Target, a bacterial DUF1508 domain-containing protein: MGKFIIKATKTGFTFSLKAGNGEVIATGGEVYNTLANAKNGIASVAKNAPVANLEDQTIEGFQTETNPKFEIYKDKSGEFRFRLKARNGEIIAASEGYVKKDSCKKGIASVRKNAVDAPVIEPEPEK

Starting antibody Fv: VH: QVQLVQSGAEVKKPGASVKVSCKAFGYNFTDGNMHWVRQAPGQGLEWVGWIDKNDGATNYAQKFQGRVTMTRDTSISTAYMELSRLRSDDTAVYYCARQGKFHAPFGIWGQGTMVTVSS VL: DIQMTQSPSSVSASVGDRVTIACRASESIDEFLNWYQQRPGKAPQLLIYAIIRLASGVPSRFSGSGSGTDFTLTINSLQPEDFATYYCQQGFSEVLTFGGGTKLEIK

Modelled complex:
């Protein structure tokens, strides 16, 4: 089962989406300044991932898709990555690099599946 | 540097229980699942299970279901594996290992804890 | 459970040799294939993850290849410190499994 993990950092909050094998399959698009903002980011991922279009920017002459969308692109080292954009174009989730495009596409499918109804694990209170 | 330090060797009789500890040093105790892997003398690596240190959720290999319990105490950065109803074929070195964020590699291993089960 | 089959179970080689070790998964594991080196009396150490990515500090004479179900670890120009046992491991499923190991011995 997928779950979201929120962690406190020195500058705010981050979140990750974990698949059932314990792999982190996506991280939030930014460091959020409050826990509530991180929760809103998580809710946005859960809402948009199942319905987002797929824009594969690695194909020459690719067809532009409307938001919300996953974008597949190549990073500087030549590996495939995805990012999820909300309706307003904000990046709300991003992946690490994949060696093969097919694996990147499977990562997207995993986010679509695991983000829905995923429990949210909050950081431990500081004391 | 990130380190995993395990409790010392144990000698047990059949039917007893053993609890092995694994203490993390560094800022990453809650990063990644903690896995337990055992190795019987002269044998290969055998996965026992994992614990998610963030929420305490566990997943065990079918072979150990009902005999293994994994826990953690986040206040002292320590994970535990308890194996009950020990048999002689549970004699092994038990390792803890931290899972990496992507692709589930085990990037950091404890030094191992020898558990000997003998009459 | 996904079965991981390694071959050969052992291999004898000389310093300077090129050695290959095979690992086969019983079903597709995508990029979730990792390799470990275990020297005698020591804990295993991560060698390669995601099929091809060298762990920190691992020399470039090590390389990984493969896809889907069939994977290979290659050691070019074998060094004395490379005589060890090598394991593959899948991280694809919630139940993780290792290959049976390949012991690399001095000829």
């Amino acid at each position: 089962m997928g779950k979201f993990i929120i962690k406190a950092t020195k500058t705010g909050f981050t979140f990750s989406l974990k698949a059932g094998n314990g792999e982190v399959i996506a991280t939030g698009g930014e460091v959020y300044n409050t826990l509530a903002n991180a929760k809103n980011g998580i809710a946005s991922v859960a809402k948009n991932a199942p319905v987002a279009n797929l824009e594969d920017q690695t194909i020459e002459g690719f067809q532009t898709e409307t938001n919300p969308k996953f974008e597949i692109y190549k990073d500087k080292s030549g590996e495939f990555r995805f990012r999820l954009k909300a309706r307003n174009g904000e990046i709300i989730a991003a992946s690490e690099g994949y060696v093969k495009k097919d694996s990147c596409k499977k990562g997207i499918a995993s986010v679509r599946k695991n983000a829905v109804d995923a429990p949210v694990i909050e950081p431990e209170p500081e004391k | 540097q990130v380190q995993l330090v395990q409790s010392g060797a144990e000698v047990k009789k059949p039917g007893a229980s053993v609890k092995v500890s694994c203490k993390a040093f560094g800022y990453n105790f809650t990063d990644g699942n903690m896995h337990w892997v055992r190795q019987a003398p002269g044998q290969g690596l055998e996965w026992v299970g994992w614990i998610d240190k963030n929420d305490g959720a566990t997943n065990y290999a079918q072979k150990f279901q009902g005999r293994v319990t994994m826990t953690r105490d986040t206040s002292i950065s320590t994970a535990y594996m308890e194996l009950s109803r020990l048999r002689s074929d549970d004699t092994a070195v038990y390792y803890c290992a931290r899972q990496g964020k992507f692709h589930a590699p085990f990037g950091i291993w404890g030094q191992g804890t020898m558990v000997t089960v003998s009459s | 459970d996904i079965q991981m089959t390694q071959s050969p179970s052992s291999v004898s080689a000389s310093v300077g040799d090129r050695v290959t070790i095979a690992c086969r998964a019983s079903e597709s594991i995508d990029e979730f294939l990792n390799w470990y080196q275990q020297r005698p009396g020591k804990a295993p150490q991560l060698l390669i993850y995601a099929i091809i990515r060298l762990a920190s500090g691992v020399p470039s004479r090590f390389s990984g290849s493969g896809s889907g179900t069939d994977f290979t670890l290659t050691i070019n120009s074998l060094q004395p410190e490379d005589f060890a046992t090598y394991y593959c491991q899948q991280g694809f499923s919630e139940v993780l499994t290792f290959g049976g190991g390949t012991k690399l011995e001095i000829k």

Binder residues carry the prefix H: (heavy chain) or L: (light chain) and are numbered sequentially along each chain; unprefixed residues belong to the target. All structures and binding outcomes were computed, and none was measured.

The heavy chain faced three lysines on the target's strands: H:Asp31 formed a salt bridge with Lys7, H:Asp52 with Lys3 and Lys18, and H:Asp55 with Lys3. Both chains met the target loop from Gly20 to Val24. The light chain also reached Val99 and the helical Ser103, and L:Arg53 paired with Glu79. Each design was built on the best one so far, called the template.

## Design 1

Following the swaps of H:alanine 57 to glycine and L:phenylalanine 32 to tryptophan, the complex showed impaired predicted binding. H:Ala57 had grazed Lys3, and L:Phe32 had rested against Glu23. The variant could not be placed reliably. A bulkier ring or a more flexible CDR-H2 might have been responsible, and neither swap was kept.

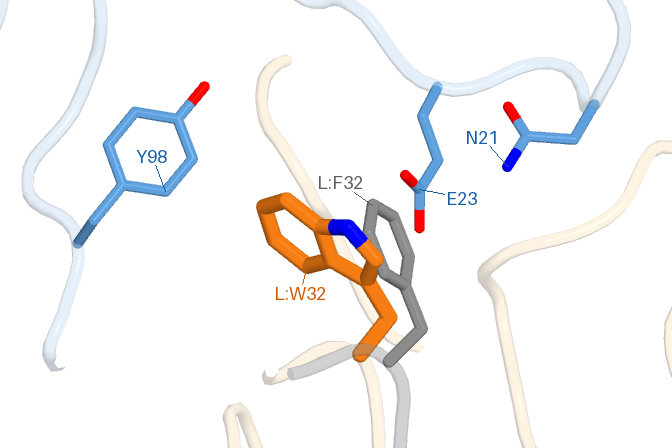
L:phenylalanine 32 to tryptophan beside Asn21, Glu23 and Tyr98, with the old side chain gray, the new one orange and target residues blue. In every panel, a dashed line is a polar contact in that particular model; a bond that most other predictions lack is treated as absent in the text.

## Design 2

Relative to the template, swapping L:leucine 96 to phenylalanine made the modelled interaction much stronger. This CDR-L3 leucine had made no consistent target contact, and the phenylalanine only brushed Asn21. So light a touch hardly explained the gain, although the ring may have supported the neighbouring binder loops. This design became the template.

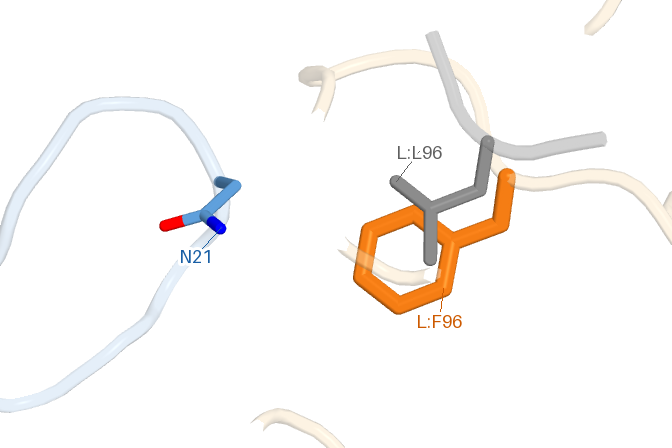
L:leucine 96 to phenylalanine, near Asn21.

## Design 3

With L:glutamate 94 to leucine and L:phenylalanine 96 to tyrosine in place, the binder was predicted to fall far below the template. The old residues had lain against Gly20 and lightly against Asn21, respectively, and no dependable model emerged for the new ones. Either the lost charge or the added hydroxyl may have suited this target loop poorly. The template stood.

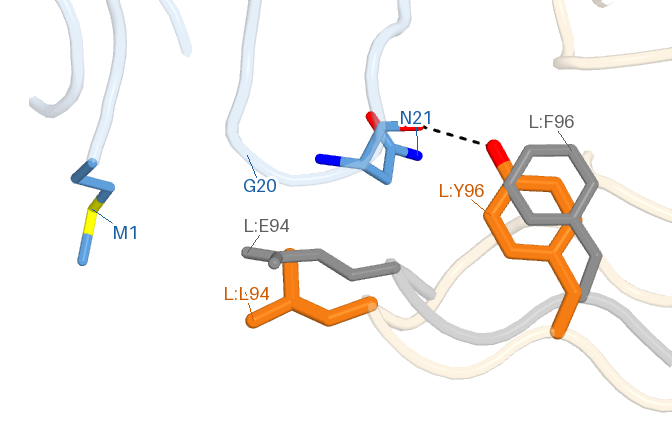
L:glutamate 94 to leucine and L:phenylalanine 96 to tyrosine, with Met1, Gly20 and Asn21.

## Design 4

After H:asparagine 54 to aspartate and H:lysine 101 to glutamate, computed binding was essentially unchanged. H:Asp54 stayed against Ile5 and added a salt bridge to Lys18. H:Glu101 kept the packing and backbone hydrogen bond with Val24 while pairing with Lys7.

Elsewhere, L:Asp30 and L:Phe96 gained packing, H:Thr74 lost some, and hydrogen bonds from the H:Thr30 backbone to Lys7 and from L:Asp30 to Ser103 disappeared. These losses, or the cost of stripping water from charges, may have offset the new bridges. Neither swap was retained.

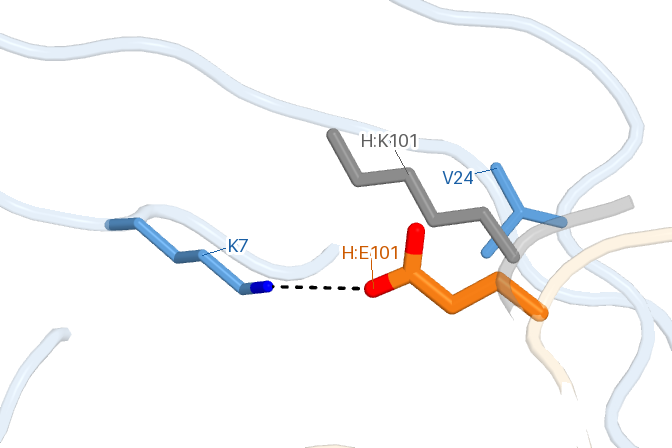
H:lysine 101 to glutamate, with Lys7 and Val24.

## Design 5

Compared with the template, H:aspartate 52 to glutamate and L:isoleucine 52 to proline weakened the predicted interaction. H:Glu52 preserved both salt bridges and pressed against Lys3, while L:Pro52 still met Val99. However, the H:Thr30 backbone bond to Lys7 vanished, as did two light-chain contacts with Ser103. The longer acid or the rigid proline may have displaced its neighbours, and both were dropped.

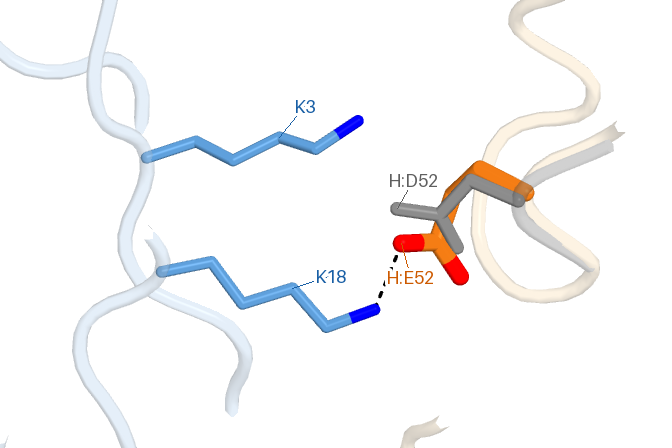
H:aspartate 52 to glutamate, beside Lys3 and Lys18.

## Design 6

With H:tryptophan 50 to tyrosine and L:glycine 91 to histidine, the binder was expected to underperform the template by a wide margin. H:Trp50 had skimmed Gly20, and the L:Gly91 backbone had hydrogen-bonded to Asn21. The variant's placement was uncertain. Adding a side chain at the glycine plausibly crowded the target loop, though losing the tryptophan could also have mattered. The template was unchanged.

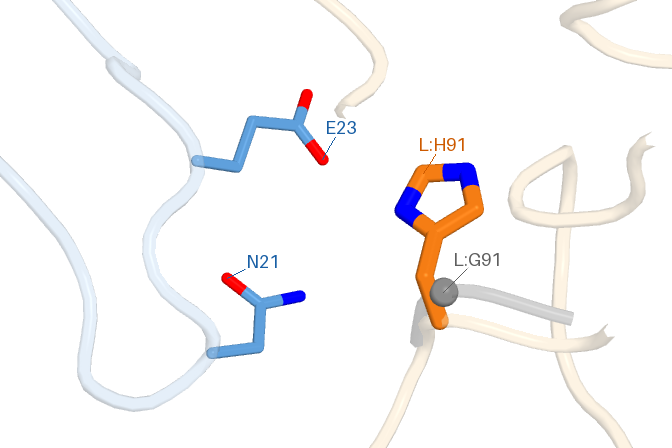
L:glycine 91 to histidine, with Asn21 and Glu23.

## Design 7

Following L:phenylalanine 32 to histidine, the complex showed poorer modelled binding. This CDR-L1 position exchanged packing against Glu23 for a hydrogen bond to it. L:Phe96 settled against Asn21, while H:Thr74 lost its packing with Glu124. A broad nonpolar face seemed to serve better here than a polar bond competing with water, and phenylalanine stayed.

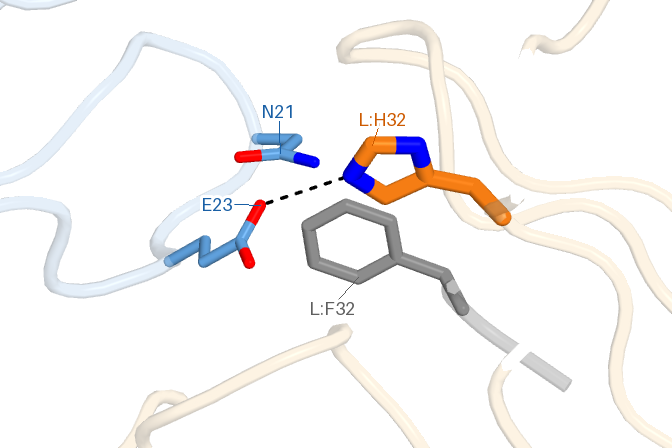
L:phenylalanine 32 to histidine, near Asn21 and Glu23.

## Design 8

Relative to the template, H:asparagine 33 to phenylalanine made the computed interaction far weaker. The CDR-H1 asparagine had hydrogen-bonded to Lys18, and the variant gave no trustworthy arrangement. Phenylalanine lacks the oxygen that accepts such a bond, and its bulk may have crowded the lysine. The swap was discarded.

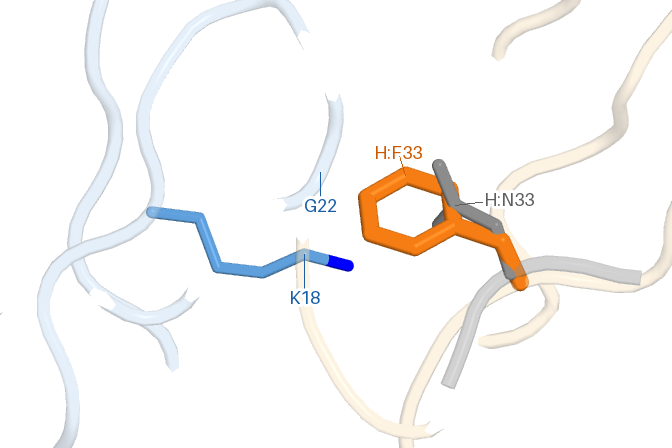
H:asparagine 33 to phenylalanine, laid onto the template's pose near Lys18 and Gly22.

## Design 9

Carrying H:aspartate 55 to arginine and L:glutamate 94 to aspartate, the binder was predicted to trail far behind the template. H:Asp55 had paired with Lys3 and touched Ile121, while L:Glu94 had met Gly20. The new contacts could not be established. Repulsion between arginine and Lys3 was a likely cause, but the shorter light-chain acid could have contributed. Neither went forward.

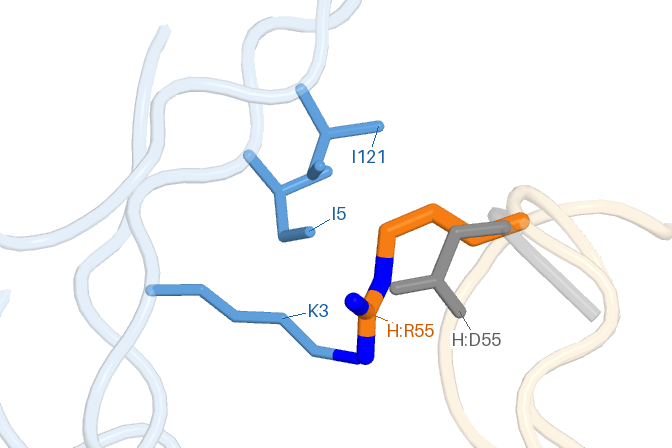
H:aspartate 55 to arginine, laid onto the template's pose near Lys3, Ile5 and Ile121.

## Design 10

After H:lysine 101 to leucine and H:proline 105 to glutamate, the complex showed improved predicted binding. In CDR-H3, H:Leu101 retained the backbone bond and packing with Val24, and position H:105 had no persistent target contact before or after.

The contacts did not explain the gain: H:Thr74 lost packing with Glu124, H:His103 its backbone bond to Glu23, and L:Asp30 its bond to Ser103. Leucine may have suited the nonpolar valine, or glutamate may have altered the loop's shape. Both swaps entered the template.

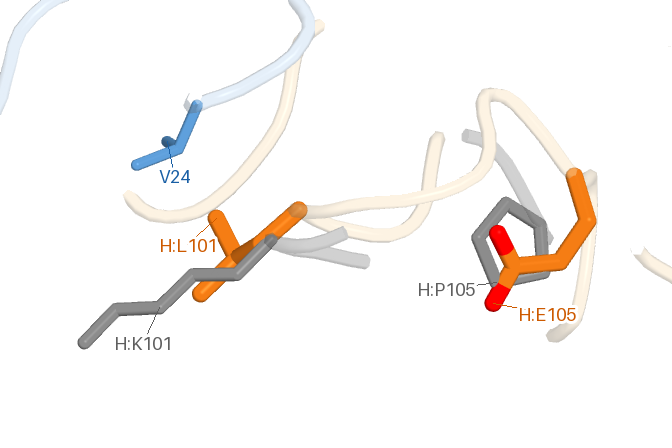
H:lysine 101 to leucine and H:proline 105 to glutamate, with Val24.

## Design 11

Against the new template, H:alanine 57 to serine left the modelled interaction about as strong as before. A glancing contact with Lys3 became a hydrogen bond. Because that lysine already had two aspartate partners, another polar bond perhaps added little. Alanine was kept.

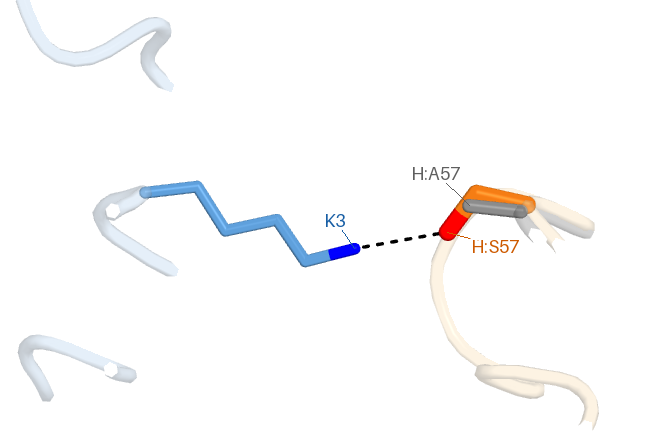
H:alanine 57 to serine, beside Lys3.

## Design 12

With H:threonine 30 to glutamate and H:phenylalanine 102 to arginine in place, the binder was computed to underperform the template. H:Thr30 had hydrogen-bonded to Lys7, which the glutamate scarcely reached. H:Arg102 still lay against Glu96 but replaced the ring's packing against Val24 with a bond to its backbone. H:Thr74 also lost its hydrogen bond to Glu124. Neither new charge formed a salt bridge, so these losses probably went unpaid. Both swaps were set aside.

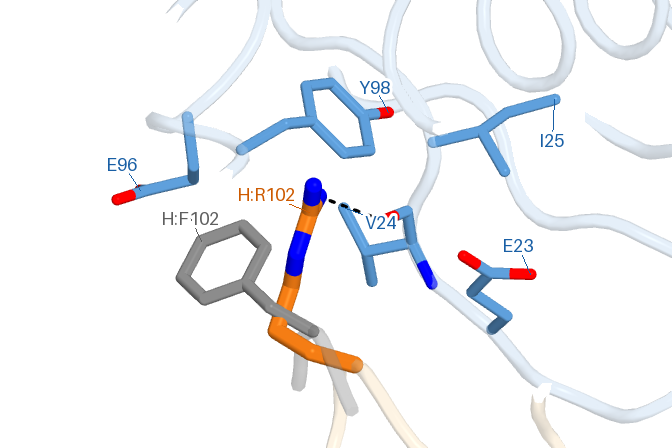
H:phenylalanine 102 to arginine, among Glu23, Val24, Ile25, Glu96 and Tyr98.

## Design 13

Following H:aspartate 52 to tyrosine, predicted binding was severely impaired. The aspartate had bridged Lys3 and Lys18, and no convincing complex was obtained with tyrosine. A large neutral ring presumably could neither balance the two charges nor fit beside them. Aspartate remained.

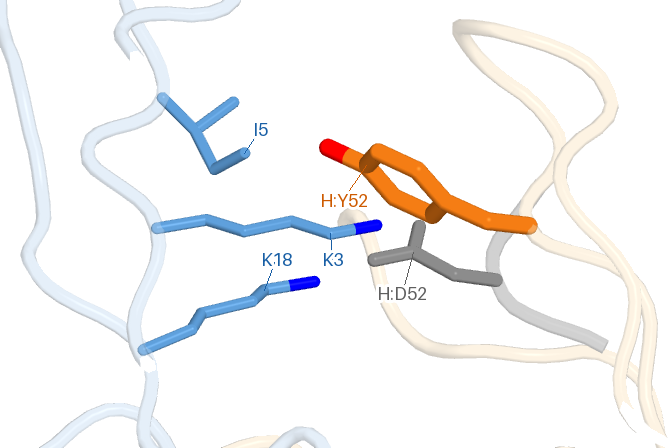
H:aspartate 52 to tyrosine, with Lys3, Ile5 and Lys18.

## Design 14

Relative to the template, H:lysine 53 to proline made the predicted interaction stronger. Neither residue made lasting contact with the target, so the effect was probably indirect. Proline may have stiffened the CDR-H2 loop carrying H:Asp52 and H:Asp55, or removing a positive charge may have eased the approach to the target's lysines. The swap was kept.

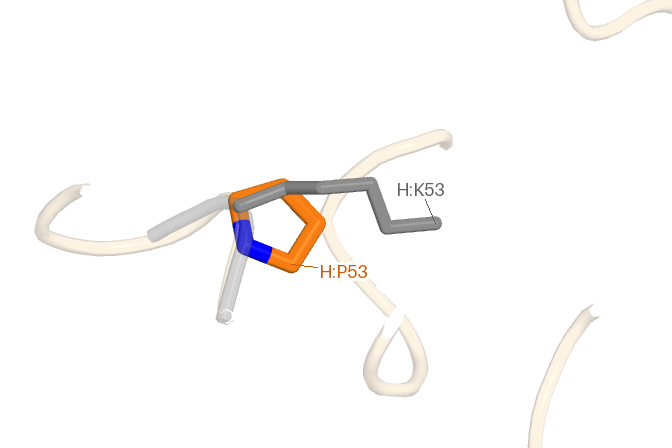
H:lysine 53 to proline, with no target residue close enough to draw.

## The resulting binder

Design 14 was the best overall, with predicted binding far better than the start. It combined L:Phe96, H:Leu101, H:Glu105 and H:Pro53.

Final sequence: VH: QVQLVQSGAEVKKPGASVKVSCKAFGYNFTDGNMHWVRQAPGQGLEWVGWIDPNDGATNYAQKFQGRVTMTRDTSISTAYMELSRLRSDDTAVYYCARQGLFHAEFGIWGQGTMVTVSS VL: DIQMTQSPSSVSASVGDRVTIACRASESIDEFLNWYQQRPGKAPQLLIYAIIRLASGVPSRFSGSGSGTDFTLTINSLQPEDFATYYCQQGFSEVFTFGGGTKLEIK

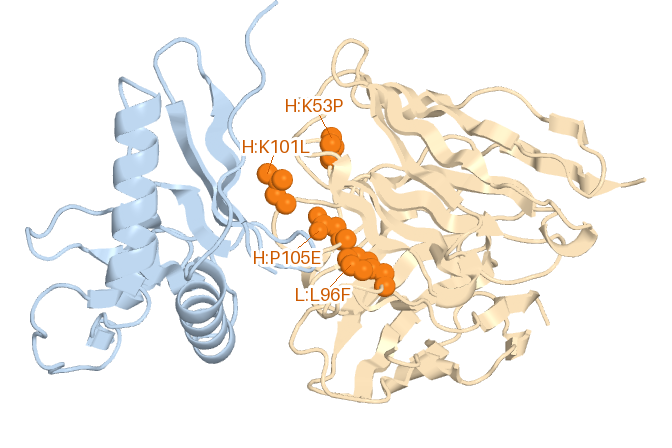
The whole final complex, with the target pale blue, the binder pale orange and side chains that differ from the start as orange spheres.

The predictions favored short acidic and polar side chains facing Lys3, Lys7 and Lys18: aspartates at H:31, H:52 and H:55, supported by H:Thr30 and H:Asn33. Along the Gly20 to Val24 loop, they favored nonpolar packing from H:Leu101, H:Phe102 and L:Phe32, with H:Gln99 and the L:Gly91 backbone bonding to Asn21 and L:Glu94 resting against Gly20. L:Arg53 and L:Asp30 supplied opposite charges for Glu79 and Lys106. Phenylalanine at L:96 and proline at H:53 each helped despite little or no target contact.

The models argued against aromatic rings at H:33 and H:52 and histidine at L:32. Paired swaps cautioned, less conclusively, against positive charge at H:55 or H:102, bulk at L:91 and replacing L:Glu94. Extra salt bridges and hydrogen bonds did not by themselves raise predicted affinity, so the favored approach was to preserve the existing charge pairs and packing while refining the loops that held them.